Researcher: The target is a CSD domain-containing protein from Aspergillus: MPQGVVVFFDPQGYGVISQDSSEQKFPFYGTDIVVGEDEEPSFPHPTTKVQFEVEEQDGQKLAVKIKFIN

The starting binder is a nanobody: QVQLQESGGGLVQAGGSLRLSCAASGNILSFSWVGWYRQAPGKERELVAGIYGSGGTYYADSVKGRFTISRDNAKNTVYLQMNSLKPEDTAVYYCAVLPLSAENIGDLREYWGQGTQVTVSS

Computed backbone of the complex, before any changes:
């Protein structure tokens, strides 16, 4: 299960996650952040730790189903 | 290729101020994520401050209220103003740029400067 950290997130655009093991970068959209039941949503600040899935769209690999982790 | 040049480091007494500069070759900073990172001996590199392509900013809790990041697109330069410096701010400071393009969001290559030493004495 891929894990990484948020490099940045622009709420008027997209963000970038860096995968921990490979340091590979994946763009993500804010709409792909998943908030669990009874969790308060948080802004994905730089350094926020996440787990995510990778989905290929139009030849580009995106981070999807993004969950904040501690 | 993007070339980054940090400057403005040095030796300063606690409570003093320094301004770091990160100048880029080419006109890439106006749409880029630019981050200032630091690494002290024996520690992992940490993000200190960042500025988004949209102009928003981020600060680590340890420097909030003391450090200010800014961008001057006419000079293709990003600054880090460091006030009220403490000995624990001693580190090599790096700028890193993640250029962004609307045409190629999947080509995410970070560029790093060589670093500039900041030493804060008590």
């Amino acid at each position: 299960m891929p894990q990484g950290v948020v490099v940045f997130f622009d709420p008027q655009g997209y963000g970038v996650i860096s995968q921990d093991s490979s340091e590979q970068k994946f763009p993500f959209y804010g709409t792909d952040i998943v908030v669990g039941e009874d969790e308060e949503p948080s802004f994905p600040h730089p350094t926020t730790k996440v787990q995510f899935e990778v989905e290929e769209q139009d030849g580009q690999k995106l981070a999807v189903k993004i969950k904040f982790i501690n | 290729q993007v070339q980054l040049q940090e400057s403005g480091g040095g030796l300063v007494q606690a409570g003093g101020s320094l301004r770091l500069s990160c100048a880029a070759s080419g006109n890439i900073l106006s749409f880029s994520w630019v981050g200032w990172y630091r690494q002290a001996p024996g520690k992992e590199r940490e993000l200190v401050a960042g500025i988004y392509g949209s102009g928003g900013t981020y600060y680590a809790d340890s420097v909030k209220g003391r450090f200010t990041i800014s961008r001057d697109n006419a000079k293709n330069t990003v600054y880090l103003q460091m006030n009220s410096l403490k000995p624990e701010d001693t580190a090599v400071y790096y700028c890193a740029v993640l250029p962004l393009s609307a045409e190629n969001i999947g080509d995410l290559r970070e560029y790093w400067g060589q670093g500039t030493q900041v030493t804060v004495s008590s």

Modeller: Every structure and binding effect discussed here is computed rather than measured.

Researcher: Is Y58->S in the binder something I'd regret ordering, binding-wise?

Modeller: Probably; predicted binding gets worse. Y58, in CDR2, rests against target H45 and P46, and the serine mutant has no reliable placement. Serine is presumably too short to cover those rings.

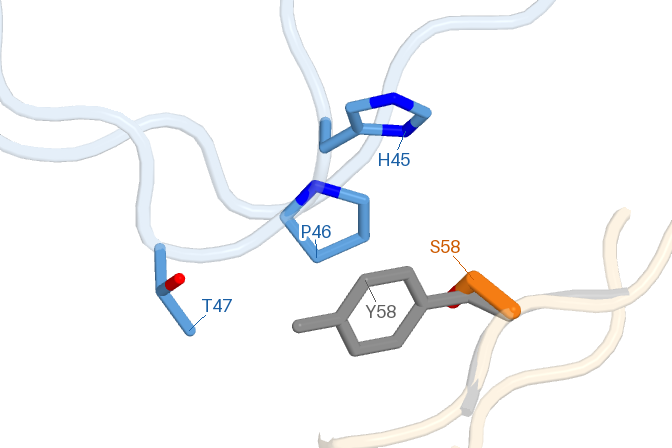
Y58->S overlaid on the starting pose, with the old side chain gray, the new one orange and target H45, P46 and T47 blue. The close-ups each come from a single predicted structure, whose polar contacts are dashed; the text counts only contacts that most of the models share.

Researcher: What does G106->R/L108->G/E110->W do to the strength of the complex?

Modeller: Weakens it, by prediction. In the original CDR3, G106 grazes target Q60, L108 covers target V16, K25 and P27, and E110 forms a salt bridge with that lysine. No dependable pose emerges for the mutant. Lost packing and charge pairing are plausible causes, but the swaps can't be separated.

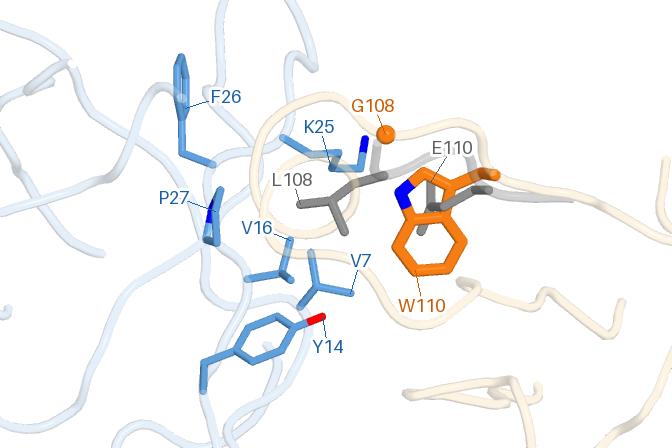
L108->G/E110->W overlaid on the starting pose, near target V16, K25 and P27.

Researcher: Evaluate S32->N/G53->R/L100->F: better binder, worse binder, or equivalent?

Modeller: A better predicted binder, and now the current lead. Unlike the serine, N32 holds steady contacts, touching target F8 and Y14 and hydrogen-bonding to the latter. R53 only brushes target D10, while F100 keeps the leucine's contact with target Y14 but not F8. Binder N104 also gains a hydrogen bond to target Q60. No single swap can take the credit.

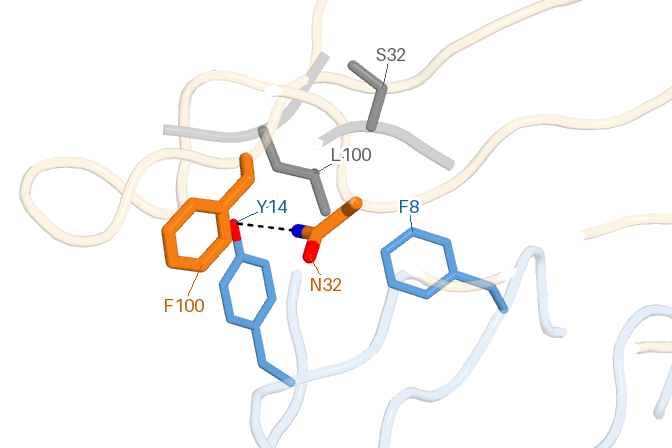
S32->N/L100->F beside target F8 and Y14.

Researcher: Would I regret ordering L108->R?

Modeller: Probably; predicted binding gets far worse. The lead's leucine lies across target V16, K25, F26 and P27, whereas the mutant can't be placed with confidence. A positive charge likely suits neither that largely nonpolar patch nor its lysine.

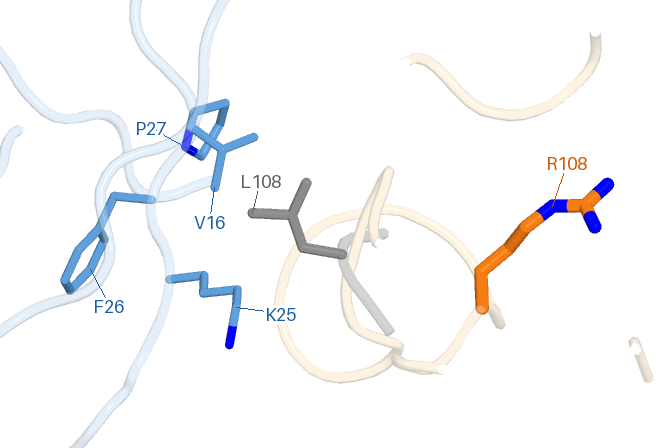
L108->R overlaid on the lead's pose, near target V16, K25, F26 and P27.

Researcher: What does L108->W do to the complex?

Modeller: It's predicted to weaken it greatly, leaving the pose uncertain. Tryptophan is hydrophobic too, so the patch that leucine covers seems to select for size and shape as well.

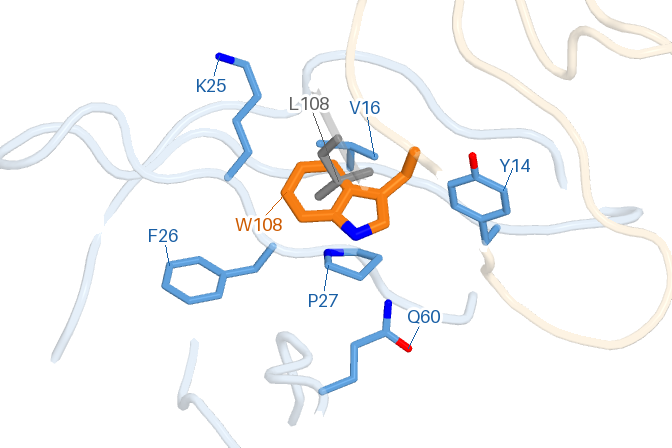
L108->W among target V16, K25, F26 and P27.

Researcher: Evaluate F100->V: better, worse, or equivalent?

Modeller: A worse binder, as modelled. F100 leans on target Y14, but valine makes no lasting contact, and binder N104 loses its hydrogen bond to target Q60. Valine probably lacks the reach of leucine or phenylalanine.

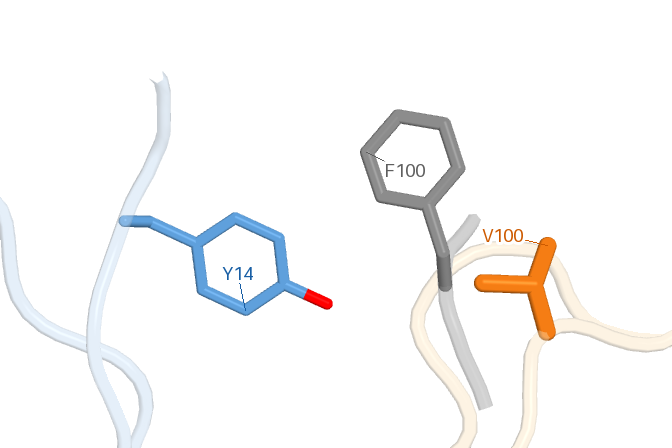
F100->V beside target Y14.

Researcher: Is W33->Q/S54->D/S101->P an order I'd regret?

Modeller: Probably; expected binding falls sharply. In the lead, W33 meets target F8 and P46, S54 hydrogen-bonds to target D10, and S101 has a backbone hydrogen bond with target Y14. The mutant has no trustworthy pose. Removing a ring, putting acid beside acid and constraining the backbone could each contribute.

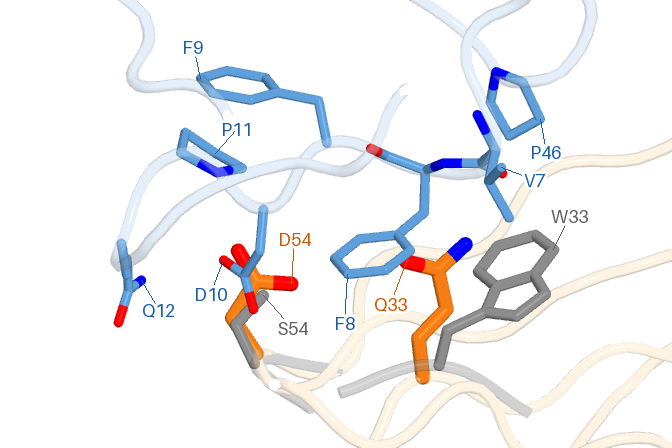
W33->Q/S54->D overlaid on the lead's pose, near target F8, D10 and P46.

Researcher: What does Y52->L do to the strength of the complex?

Modeller: Strengthens it in the prediction, making this the current lead. The CDR2 tyrosine touches target D10, while leucine lies along the target strand at F8, F9 and D10. That broader fit may outweigh binder S54 losing its backbone hydrogen bond with target D10 and its contact with target Q12.

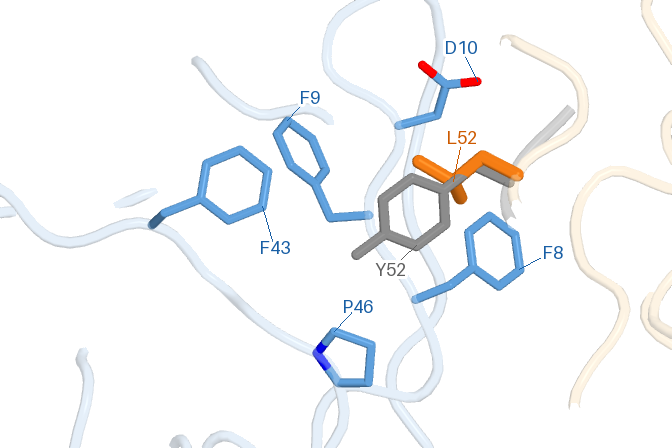
Y52->L beside target F8, F9 and D10.

Researcher: Evaluate E110->W alone: better, worse, or equivalent?

Modeller: A far worse predicted binder. Tryptophan can't reproduce the glutamate's salt bridge to target K25, and no convincing pose remains. Either lost charge or added bulk could be responsible.

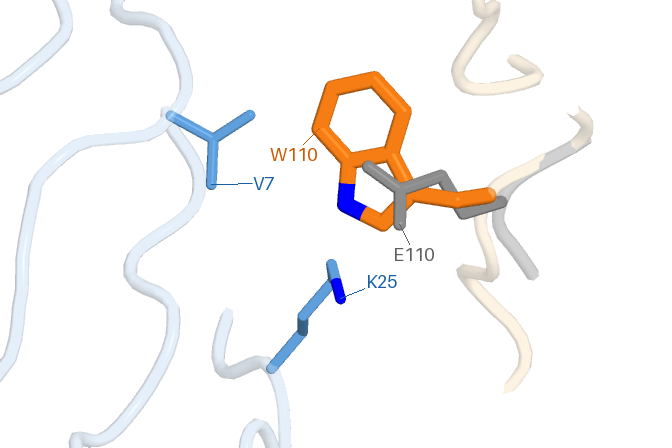
E110->W overlaid on the lead's pose, near target V7 and K25.

Researcher: Would I regret E110->Q?

Modeller: Probably; computed binding is again far worse, with no settled pose. Glutamine is about glutamate's size but neutral, which points to the charge pairing with target K25 as what matters.

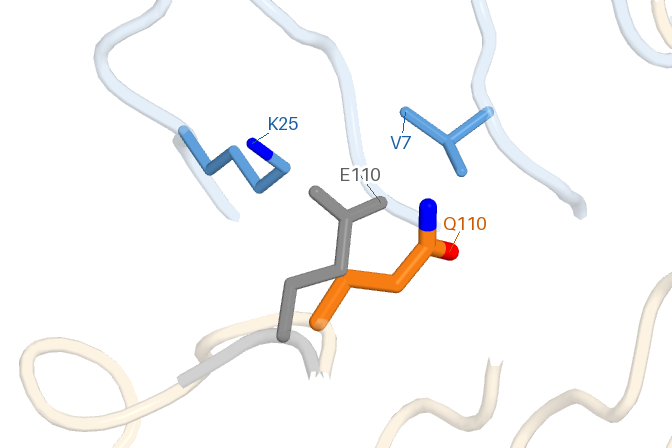
E110->Q overlaid on the lead's pose, near target V7 and K25.

Researcher: What does I105->P do to the complex?

Modeller: Weakens it, as modelled. I105, in CDR3, spans target Y14, P27 and Y29. Proline keeps Y14 and reaches target Q60 but gives up the other two, suggesting that isoleucine's wider hydrophobic coverage is useful.

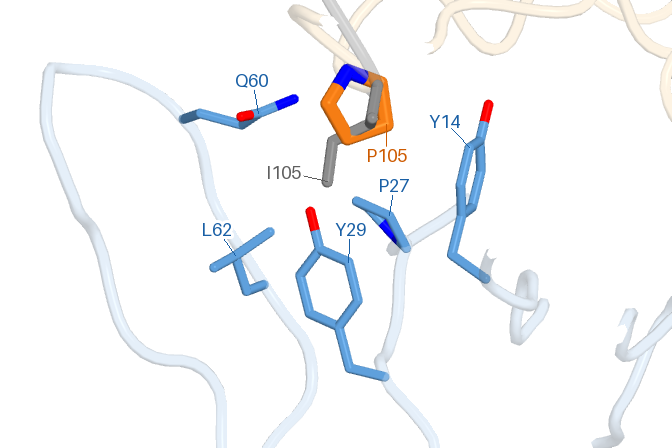
I105->P among target Y14, P27, Y29 and Q60.

Researcher: Evaluate L98->F: better, worse, or equivalent?

Modeller: About equivalent in predicted binding, so the current lead keeps leucine. This CDR3 residue touches target V7 and F8, and phenylalanine adds target V16 and K25. Binder S54 regains its backbone bond with target D10, while binder Y58 loses target H45. Extra contacts don't necessarily bring a gain.

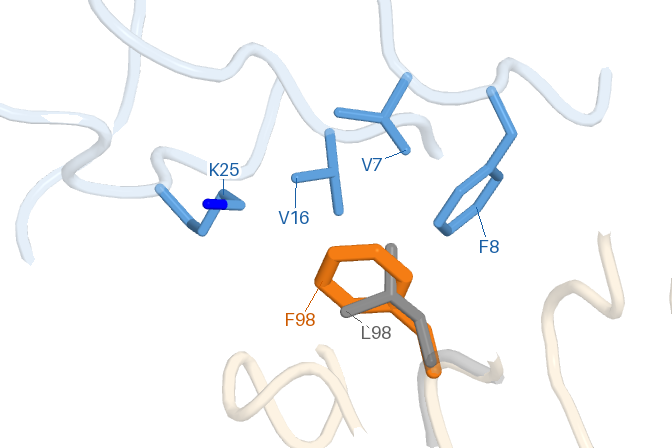
L98->F among target V7, F8, V16 and K25.

Researcher: Is A102->P/I105->L/G106->A something I'd regret ordering?

Modeller: Probably; predicted binding gets worse. P102 gains contact with target Y14, and A106 a backbone hydrogen bond with target Q60. However, L105 retains only target P27, and binder S54 and N104 lose their hydrogen bonds to target D10 and Q60. The losses may dominate, though no swap is individually implicated.

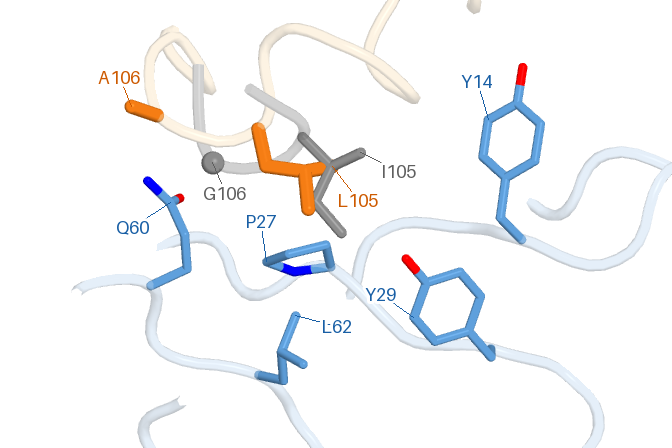
I105->L/G106->A near target Y14, P27, Y29 and Q60.

Researcher: What does W33->Y do to the strength of the complex?

Modeller: Weakens it severely, by prediction. W33, in CDR1, bridges target F8 and P46, and with tyrosine the binder's placement is unclear. The smaller ring may cover less, or its hydroxyl may sit poorly against that nonpolar surface.

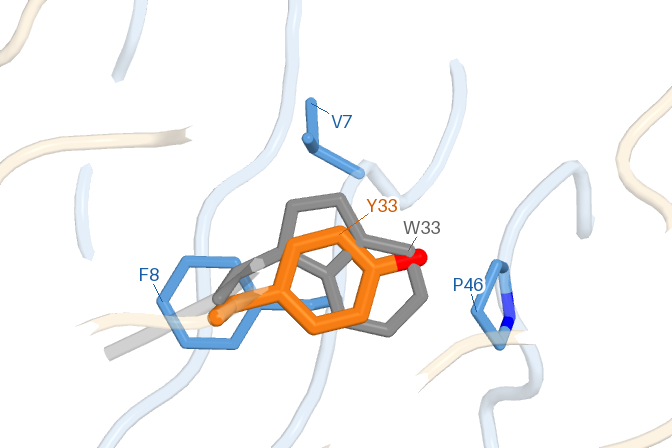
W33->Y beside target V7, F8 and P46.

Researcher: Evaluate E110->R: better, worse, or equivalent?

Modeller: Far worse in computed binding, with no reliable pose. The salt bridge partner of target K25 becomes positive, which probably turns attraction into repulsion.

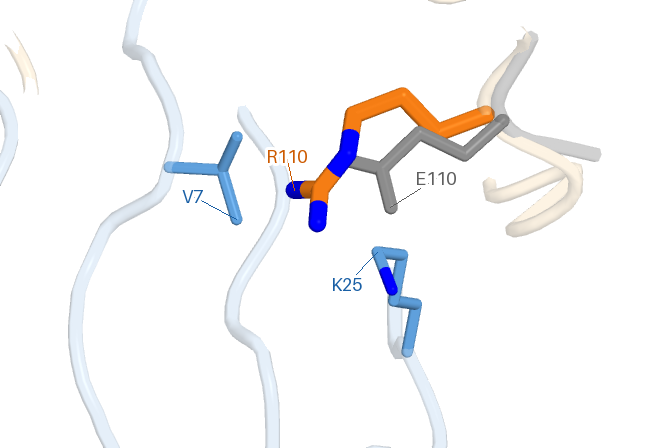
E110->R overlaid on the lead's pose, near target V7 and K25.

Researcher: Would I regret ordering W33->F/A102->P/E110->D?

Modeller: Probably; modelled binding gets worse. Yet F33 still meets target F8 and P46, D110 keeps the salt bridge to target K25, and P102, like the alanine, has no steady partner. The contacts don't explain this decline.

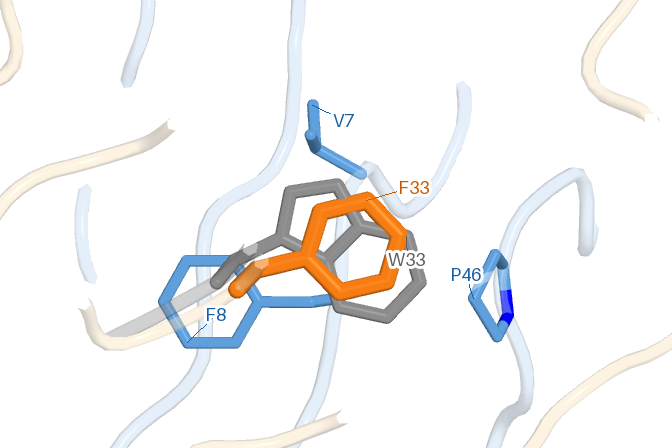
W33->F beside target V7, F8 and P46.

Researcher: What does L98->V do to the complex?

Modeller: It's predicted to strengthen it, so this becomes the current lead. Valine keeps target F8 and releases target V7, which binder E110 now touches, while binder N104 loses its bond to target Q60. A smaller residue may let its neighbours settle, but the contacts give no clear reason.

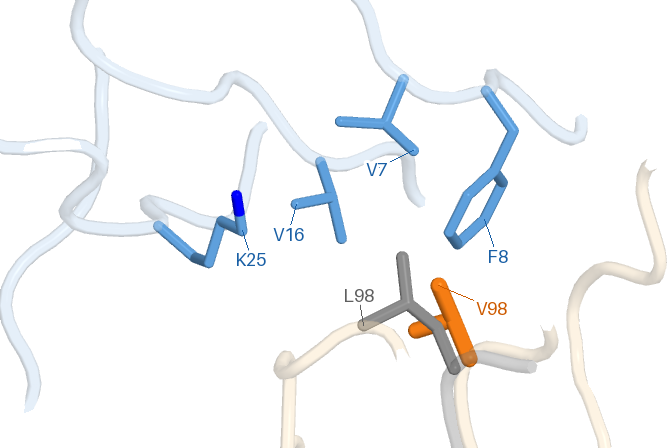
L98->V among target V7, F8, V16 and K25.

Researcher: Which design comes out best overall?

Modeller: The one carrying S32->N/Y52->L/G53->R/L98->V/L100->F. It is predicted to bind far better than the start, with moderate confidence in its interface. Its sequence is: QVQLQESGGGLVQAGGSLRLSCAASGNILSFNWVGWYRQAPGKERELVAGILRSGGTYYADSVKGRFTISRDNAKNTVYLQMNSLKPEDTAVYYCAVVPFSAENIGDLREYWGQGTQVTVSS

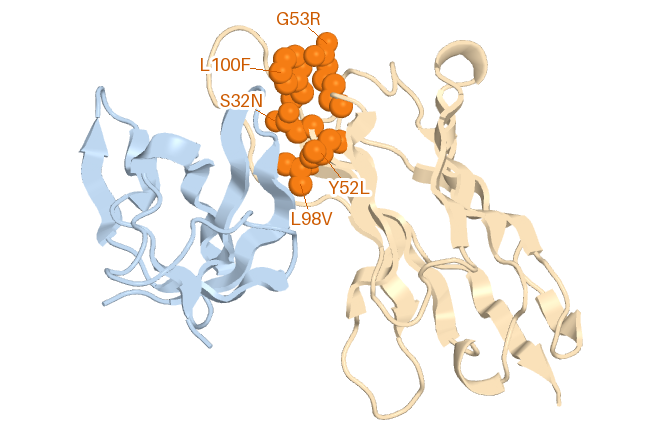
The final complex, target pale blue and binder pale orange, with changed side chains as orange spheres.

Researcher: So what does this target want from a binder?

Modeller: The predictions favor well-fitted nonpolar side chains against its strands and nearby loops. Binder W33, L52 and V98 gather around target F8, while Y58 and framework L47 cover the region around target P46. Binder I105 spans target Y14, P27 and Y29, and L108 lies over target K25, F26 and P27.

Among polar contacts, they favor a negative charge at binder position 110, facing target K25. The best design also has hydrogen bonds from N32 to target Y14 and from S54 to target D10, though neither is tested alone. Phenylalanine is preferred to valine at binder position 100, although it isn't among the final design's main contacts.

In the binder, they argue against neutralizing or reversing E110, putting arginine or tryptophan at 108, replacing W33 with tyrosine, trimming Y58 to serine, or placing proline at 105. Fit seems to matter more than bulk, since positions 52 and 98 both do better with smaller aliphatic side chains.